Replacements in an antibody Fv designed against a Streptomyces termitum isomerase

Target, the isomerase or a domain of it: MPQIAVDHSAPLDRRGFALALHALLAEATGVPAAACTTRFRRVEEAFTGTGTAERAVAHVDIVLRYGRHDDAKRRISKAVLALLRGHLAPPGDARLSVEIRDFENSYVEG

Starting Fv, with heavy (HC) and light (LC) chains each numbered sequentially: VH: QVQLQQSGAELMKPGASVKISCKATGYNFDLNFIEWVKQRPGHGLEWIGEIDLNDGYTNYNEKFKGKATFTADTSSNTAYMQLSSLTSEDSAVYYCARIAVYKIEKGSYWGQGTSVTVSS VL: DIKMTQSPSSMYASLGERVTITCKASQDISKFLSWFQQKPGKSPKTLIYRASNLVDGVPSRFSGSGSGQDYSLTISSLEYEDMGIYYCLQTDDLPWTFGSGTKLEIK

Computed backbone of the complex, before any changes:
């Protein structure tokens, strides 16, 4: 049920990150890791700040069932950020970001 | 080797302010919360709040808002707690700690404690 | 605030005895509970996080269990060095709240 999208230009150990992310989310939310879906999307071009130099990016968007306080979501997001940094391959100076949102009531699965 | 080193004991007058430091060494983690805990005889342990040493984000126990103020020096990996308008109720041992919630946080560690005595 | 009710407040036990300490939360805390040991004049030491995960370096005679509102810490065979005060802490919701402590003494 957790839905995750990763937009990145930074080189990333995709499989390693996804498996570790699903384990972290299972720990944090109680939802089985098998219920998590992570999709990776390659960013063709990214400009950051003043646009003077290309800096690699990676952004993780996580959607969960509602019912958690913002402080809990923030701690999970910081844990995911740490995990993301640890899966850069090779390690590097990338701009990383993570957000956790709640599903809208219109969400359905097939 | 992870260590949390706190500043030394403080003897204070009522109405003064005191600033306690907590220097974290021996690790380099992106998730870097420091918890502040008060221990007064007869009152057990109380969570005062937390600060993320990497970006200065704070959460306070409402009970201690206005009493405690957290700051951080990210370049030295040092957390600070200031206690204002001291009274005898503030006499306690204060701990900084890293308390793991998730497995990725890789352990839990406590400072040696800082005794604050407010004499009237 | 989530209230943590810890029991017993104090106890005596013999060397080699199985010891159990409990904490009850005022609401479901989803296993977000830690256990600490504090010896006289020392800082607390974390034993267990998230109800059942033993911190590295903590002896295997310590274990934690529980779910929902009810949690326990067990020492399978009490050793002399285990004397001290034990605290639980819920980490599910802010503010984090401690139990009142259990003083463990050896006969």
């Amino acid at each position: 049920m957790p839905q995750i999208a990763v937009d990145h230009s930074a080189p990333l150990d995709r499989r390693g990150f996804a498996l570790a992310l699903h384990a972290l989310l299972a720990e944090a939310t109680g939802v089985p890791a098998a219920a998590c879906t992570t999709r990776f999307r390659r960013v063709e071009e990214a400009f950051t700040g003043t646009g003077t130099a290309e800096r690699a990016v990676a952004h993780v968007d996580i959607v969960l069932r509602y019912g958690r306080h913002d402080d809990a979501k923030r701690r999970i997001s910081k844990a995911v950020l740490a995990l993301l940094r640890g899966h850069l391959a090779p390690p590097g100076d990338a701009r990383l970001s993570v957000e956790i949102r709640d599903f809208e009531n219109s969400y359905v699965e097939g | 080797q992870v260590q949390l080193q706190q500043s030394g004991a403080e003897l204070m007058k009522p109405g003064a302010s005191v600033k306690i430091s907590c220097k974290a060494t021996g690790y380099n983690f992106d998730l870097n919360f420091i918890e502040w805990v008060k221990q007064r005889p007869g009152h057990g342990l109380e969570w005062i709040g937390e600060i993320d040493l990497n970006d200065g984000y704070t959460n306070y126990n409402e009970k201690f808002k206005g009493k405690a103020t957290f700051t951080a020096d990210t370049s030295s990996n040092t957390a600070y707690m200031q206690l204002s308008s001291l009274t005898s109720e503030d006499s306690a041992v204060y701990y900084c700690a890293r308390i793991a919630v998730y497995k990725i946080e890789k352990g839990s560690y406590w400072g040696q404690g800082t005794s604050v005595t407010v004499s009237s | 605030d989530i209230k943590m009710t810890q029991s017993p407040s104090s106890m005596y036990a013999s060397l080699g005895e199985r010891v159990t300490i409990t904490c009850k939360a005022s609401q479901d805390i989803s296993k977000f509970l830690s256990w600490f040991q504090q010896k006289p004049g020392k800082s607390p030491k974390t034993l267990i996080y998230r109800a059942s995960n033993l911190v590295d370096g903590v002896p295997s005679r310590f274990s934690g269990s529980g779910s929902g509102q009810d949690y326990s810490l067990t020492i399978s065979s009490l050793e002399y060095e285990d004397m001290g005060i034990y605290y639980c802490l819920q980490t599910d919701d802010l503010p984090w709240t401690f139990g009142s402590g259990t003083k463990l003494e050896i006969k």

Every structure and outcome described here was computed rather than measured.

The starting Fv served as the template, the best design so far, for HC Ile104→Val/LC Val55→Ile. In CDR-H3, Ile104 rested on the target's Ala82 and Leu83, while LC Val55 made no lasting contact. Predicted association was on par with the template, which was kept. HC Val104 lay against target Ala79 and Leu83, and HC Leu31 picked up Ala82, so this nonpolar patch apparently stayed covered.

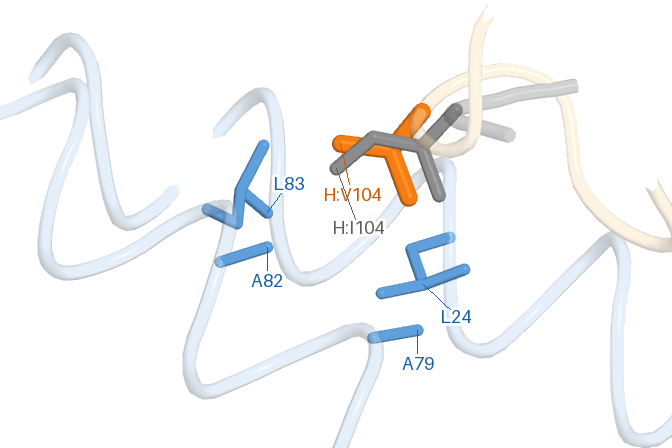
HC Ile104→Val near target Leu24, Ala79, Ala82 and Leu83, with the old side chain gray, the new orange and target residues blue. Dashes in these pictures mark polar contacts in a single prediction; only those that persist from model to model count as bonds in the text.

In HC Asp30→Gln/Asp55→Tyr, Asp30 of CDR-H1 had contacted target Ala82 and paired with Arg85, and Asp55 of CDR-H2 had formed salt bridges with target Arg74 and Lys78. Computed affinity was lower, and the variant was dropped. Gln30 made a backbone hydrogen bond to Lys78, and Tyr55 only grazed target Leu81. Removing acids from a basic surface probably hurt, though neither replacement was tested alone.

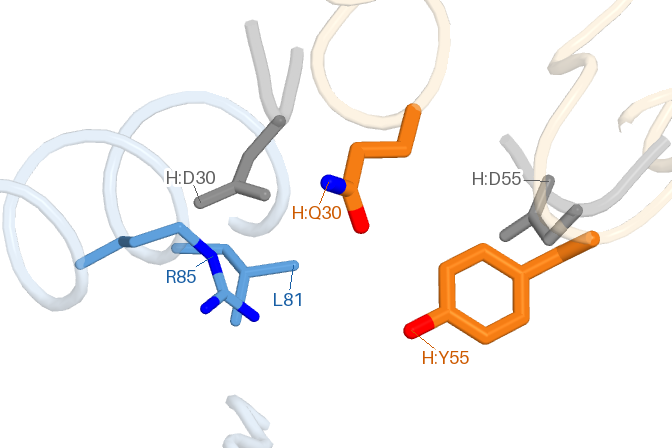
HC Asp30→Gln/Asp55→Tyr near target Leu81 and Arg85, with the old binder superposed on the new pose.

HC Asp30→Glu/Tyr57→Glu altered the same Arg85 partner and a CDR-H2 tyrosine that hydrogen-bonded to target Asp71 and leaned on Arg74. Per the model, recognition probably remained intact, and the template stood. Glu30 preserved the aspartate's contacts. Glu57 paired with target Arg74 and Lys78, but HC Asp55 lost Arg74, suggesting that the added acid partly displaced an existing one.

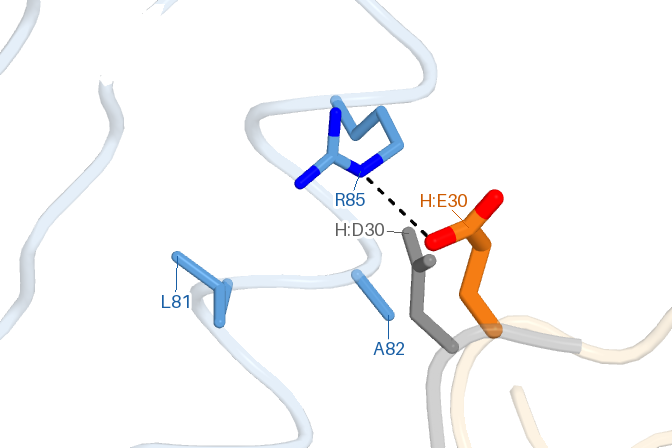
HC Asp30→Glu beside target Leu81, Ala82 and Arg85.

HC Tyr57→Phe/Glu105→Asp removed that tyrosine's hydroxyl and shortened a CDR-H3 acid paired with target Arg75. Modelled complex formation seemed unaffected, so neither was adopted. Phe57 retained only the Arg74 contact, and both HC residues 105 and 35 lost their bridges to Arg75. HC Glu50 still paired with that arginine, which may have sufficed.

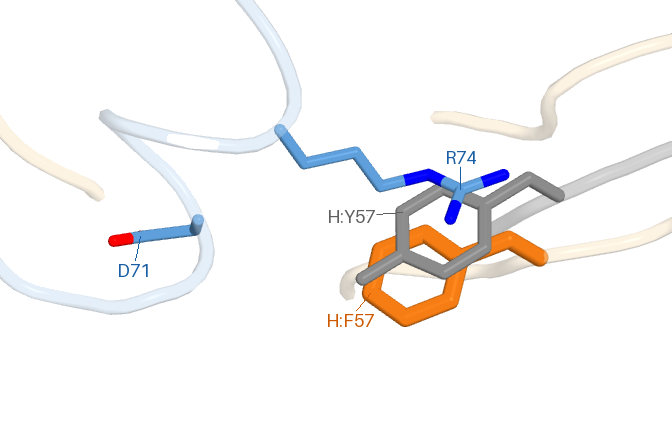
HC Tyr57→Phe beside target Asp71 and Arg74.

HC Asp30→Gly/LC Tyr49→Asn changed the Arg85 partner again, along with a framework residue that brushed target Glu27. Association was predicted to match the template's, and the template stayed. Gly30 made a backbone hydrogen bond to target Lys78, Asn49 had no stable contact, and HC Asp52 gained a bridge to target Arg74. The Arg85 bridge thus looked dispensable, casting more suspicion on the earlier HC Asp55→Tyr.

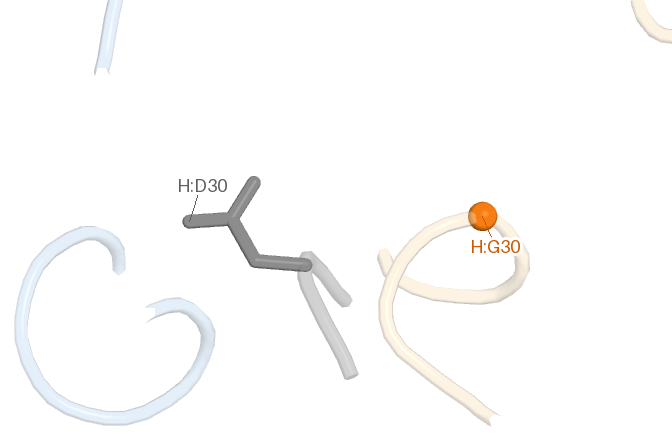
HC Asp30→Gly, with the old binder superposed on the new pose and no target residue near enough to draw.

HC Tyr57→Arg/LC Arg50→Phe replaced the tyrosine at target Asp71 and Arg74, and a CDR-L2 arginine that lay against target Glu27 and hydrogen-bonded to its backbone. Expected affinity was similar, leaving the template unchanged. Arg57 packed against Arg74 despite their like charges, and Phe50 still touched Glu27. New bonds from LC Asp92 to target Arg68 may have offset the lost hydrogen bonds.

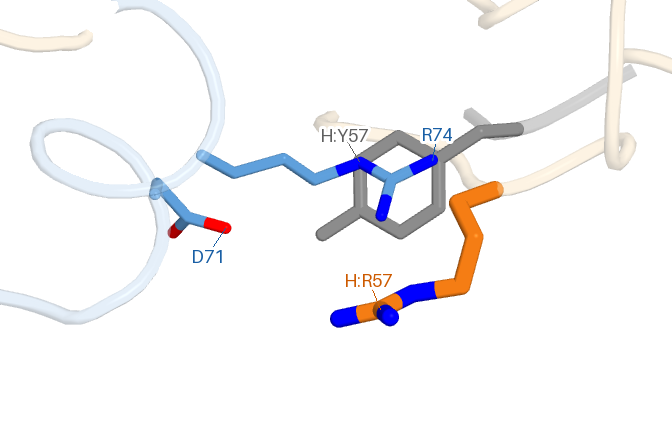
HC Tyr57→Arg beside target Asp71 and Arg74.

In HC Phe29→Arg/Lys103→Glu, Phe29 of CDR-H1 had no regular target contact, and Lys103 of CDR-H3 made a backbone hydrogen bond to target Glu27. The model indicated that recognition was probably enhanced, and this variant became the template. Arg29 packed against target Arg85, Glu103 kept the backbone bond, and HC Asp30 gained contacts with target Lys78 and Leu81. Closer seating of CDR-H1 may have helped, but both new residues sat near like charges, so the contacts did not clearly explain the gain.

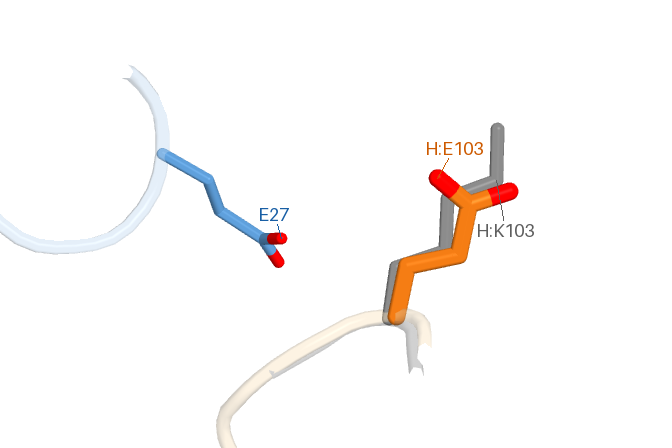
HC Lys103→Glu beside target Glu27.

HC Tyr102→Gln/LC Leu94→Arg changed a CDR-H3 ring nestled among target Leu24, Glu27, Ala28, Arg75 and Ala79, and a CDR-L3 leucine touching target Asp71. Complex formation seemed strongly disfavored in the prediction, and the pair was discarded. No reliable binding arrangement emerged. Glutamine probably filled the ring's largely nonpolar site poorly, although the added arginine could also have contributed.

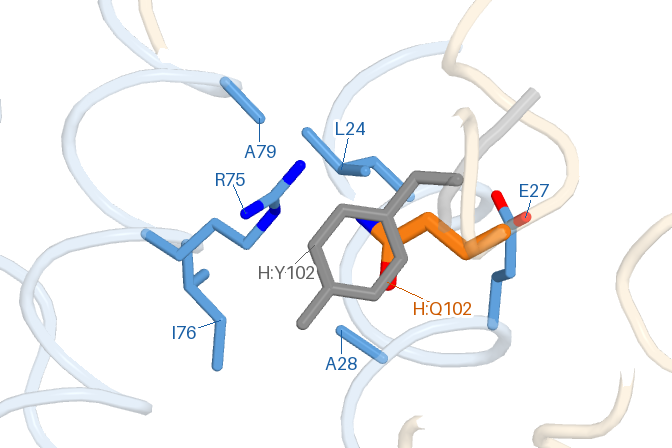
HC Tyr102→Gln on the earlier design's pose, among target Leu24, Glu27, Ala28, Arg75, Ile76 and Ala79.

In HC Asp30→Phe/Leu31→Gln, Asp30 had engaged target Lys78, Leu81, Ala82 and Arg85, and Leu31 had covered Lys78 and Ala79. Predicted association was heavily disfavored, and the template was retained. The model could not place this Fv with confidence. Since position 30 had accepted glutamate and glycine, the likely causes were a ring too bulky there, a polar residue replacing the leucine, or both.

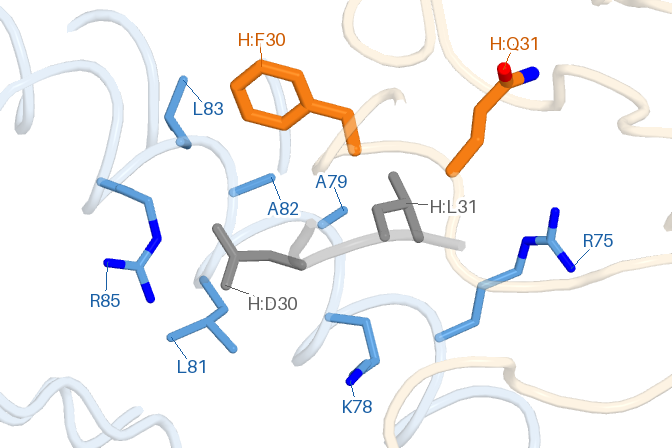
HC Asp30→Phe/Leu31→Gln on the earlier design's pose, near target Arg75, Lys78, Ala79, Leu81, Ala82, Leu83 and Arg85.

HC Asn54→Leu/LC Tyr49→Glu involved a CDR-H2 residue that skimmed target Lys78 and a framework residue now without steady contact. Computed affinity was similar, and neither was carried forward. Leu54 scarcely reached Lys78 and Glu49 stayed clear of the target, so both positions appeared peripheral. HC Asp55 lost its Lys78 bridge without evident cost.

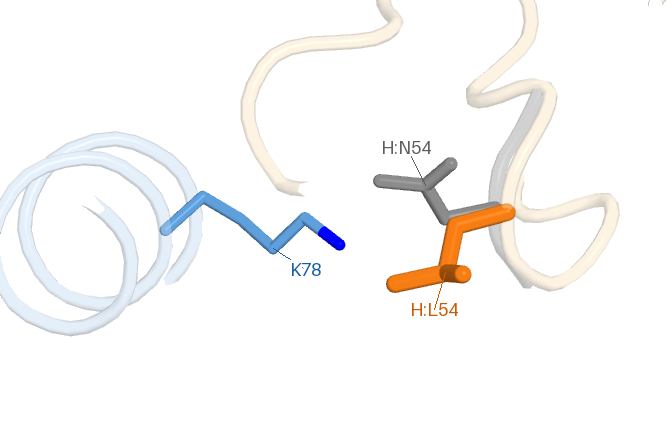
HC Asn54→Leu beside target Lys78.

HC Asp55→Asn/Tyr102→His neutralized the acid paired with target Arg74 and Lys78 and changed the ring beside target Leu24 and Ala28. According to the model, recognition was probably severely impaired, and the variant was set aside. Its position on the target was unresolved. Asparagine cannot form salt bridges, and histidine is smaller and more polar than tyrosine, so either could have been responsible.

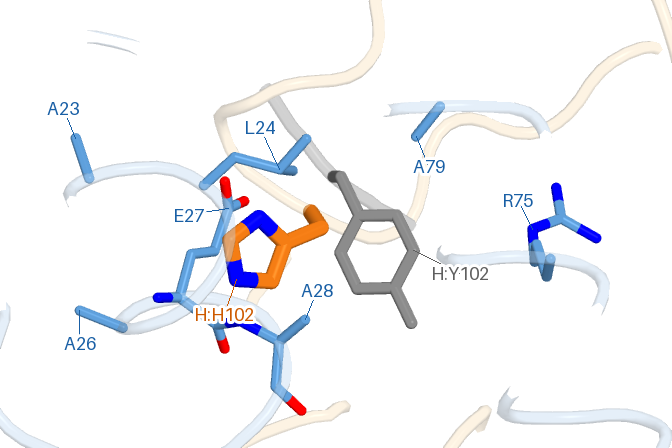
HC Tyr102→His on the earlier design's pose, near target Ala23, Leu24, Ala26, Glu27, Ala28, Arg75 and Ala79.

In HC Asn28→Asp/Ile99→Leu, Asn28 of CDR-H1 had just reached target Ala82, and Ile99 of CDR-H3 made a backbone hydrogen bond to target Arg75. Modelled complex formation seemed unchanged, so the template remained. Asp28 had no persistent contact, and Leu99 kept the bond, presumably because it did not depend on the side chain.

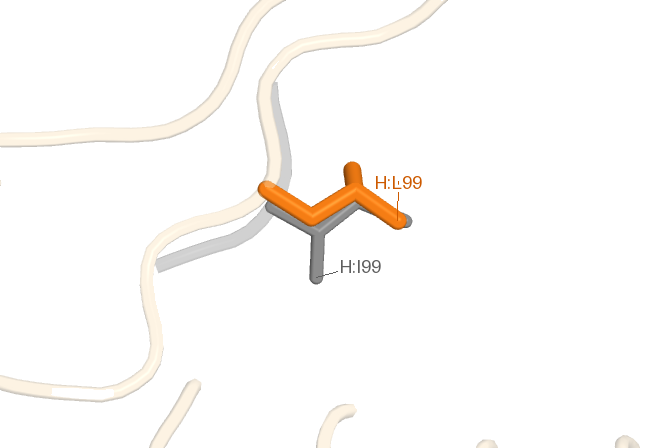
HC Ile99→Leu, with no target residue near enough to draw.

HC Phe33→Leu/Tyr102→Gly exchanged a CDR-H1 ring lying on target Arg75 and stripped the side chain from the site by target Leu24 and Ala28. Association was predicted to be far less favorable, and the template was kept. No dependable complex was found. Glycine presumably left that site empty. Every replacement of Tyr102 had now fared badly, which implicated it, although each came with a second change.

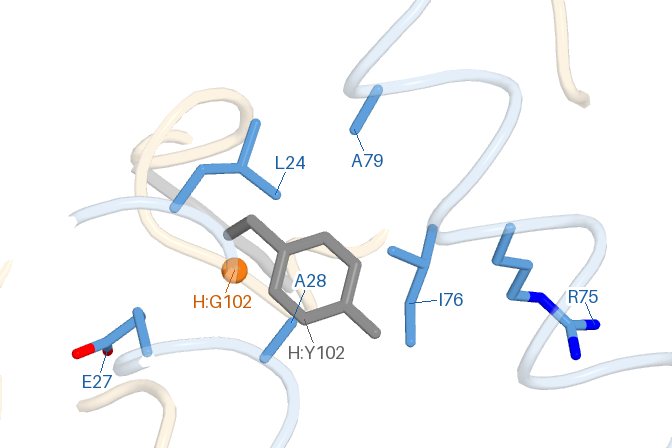
HC Tyr102→Gly among target Leu24, Glu27, Ala28, Arg75, Ile76 and Ala79.

In HC Tyr57→His/Val101→Leu, Tyr57 had rested on target Arg74, and Val101 of CDR-H3 on target Arg75. Predicted affinity was higher, and this variant became the template. Both new residues kept those partners, while HC Tyr102 lost contact with Arg75. The larger leucine may have covered that arginine's aliphatic stem better, but its effect could not be separated from the histidine's.

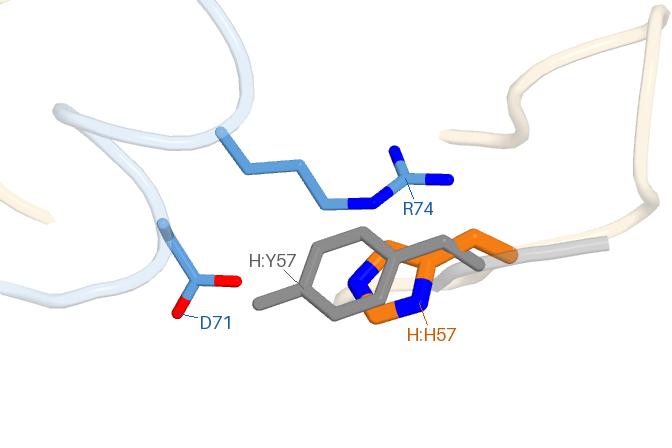
HC Tyr57→His beside target Asp71 and Arg74.

HC Asn54→Ser/LC Phe32→Trp altered the residue at the edge of target Lys78 and a CDR-L1 ring on target Ala28. Per the model, recognition probably stayed as it was, and the pair was not adopted. Ser54 hydrogen-bonded to Lys78 and Trp32 remained on Ala28. These contacts may have been balanced by losses elsewhere, including HC Asp52 with target Arg74 and LC Trp96 with target Arg75.

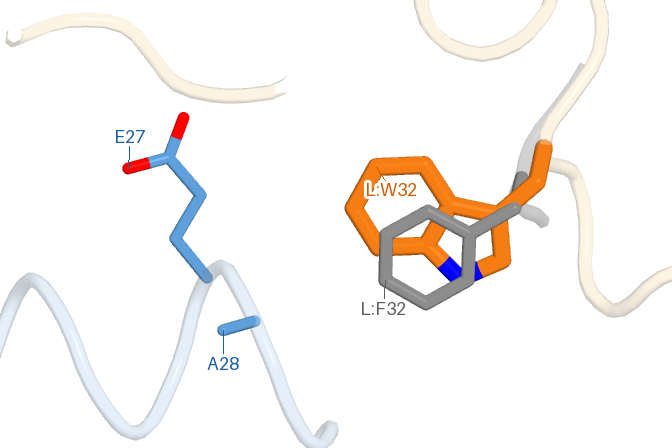
LC Phe32→Trp beside target Glu27 and Ala28.

The best design overall carried HC Phe29→Arg/Tyr57→His/Val101→Leu/Lys103→Glu. It had a confidently modelled interface and was predicted to bind far better than the starting Fv.

Final sequence: VH: QVQLQQSGAELMKPGASVKISCKATGYNRDLNFIEWVKQRPGHGLEWIGEIDLNDGHTNYNEKFKGKATFTADTSSNTAYMQLSSLTSEDSAVYYCARIALYEIEKGSYWGQGTSVTVSS VL: DIKMTQSPSSMYASLGERVTITCKASQDISKFLSWFQQKPGKSPKTLIYRASNLVDGVPSRFSGSGSGQDYSLTISSLEYEDMGIYYCLQTDDLPWTFGSGTKLEIK

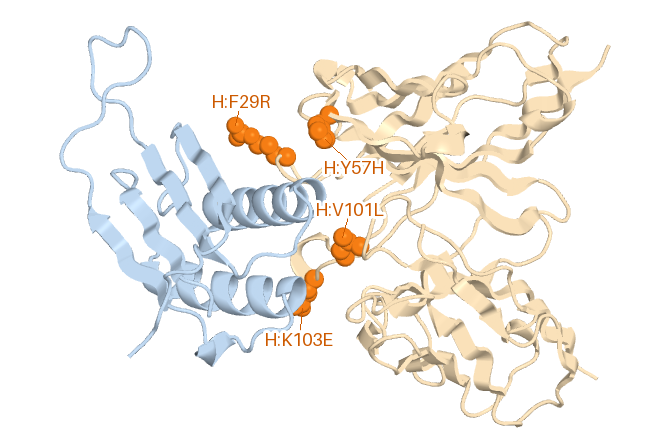
The final complex, with the target pale blue, the binder pale orange and side chains that differ from the start as orange spheres.

Taken together, the predictions favored acids facing the target's basic helix: HC Asp52 and Asp55 at Arg74 and Lys78, and HC Glu35, Glu50 and Glu105 at Arg75. Of these only Asp55 and Glu105 were varied, and shortening Glu105 was tolerated. They also favored nonpolar cover, with HC Phe33, HC Leu101 and LC Trp96 around Arg75, HC Leu31 on Lys78 and Ala79, an aliphatic HC residue 104 on Leu83 and an aromatic LC residue 32 on Ala28. The strongest apparent preference was for HC Tyr102 against target Leu24, Glu27, Ala28 and Ala79.

HC positions 54 and 57 and LC position 49 were permissive, and charge matching alone was a poor guide, since the retained HC Arg29 and Glu103 both faced like charges. Judging from paired replacements, the predictions argued against a smaller residue at HC 102, a neutral one at HC 55, and a bulky HC 30 combined with a polar HC 31.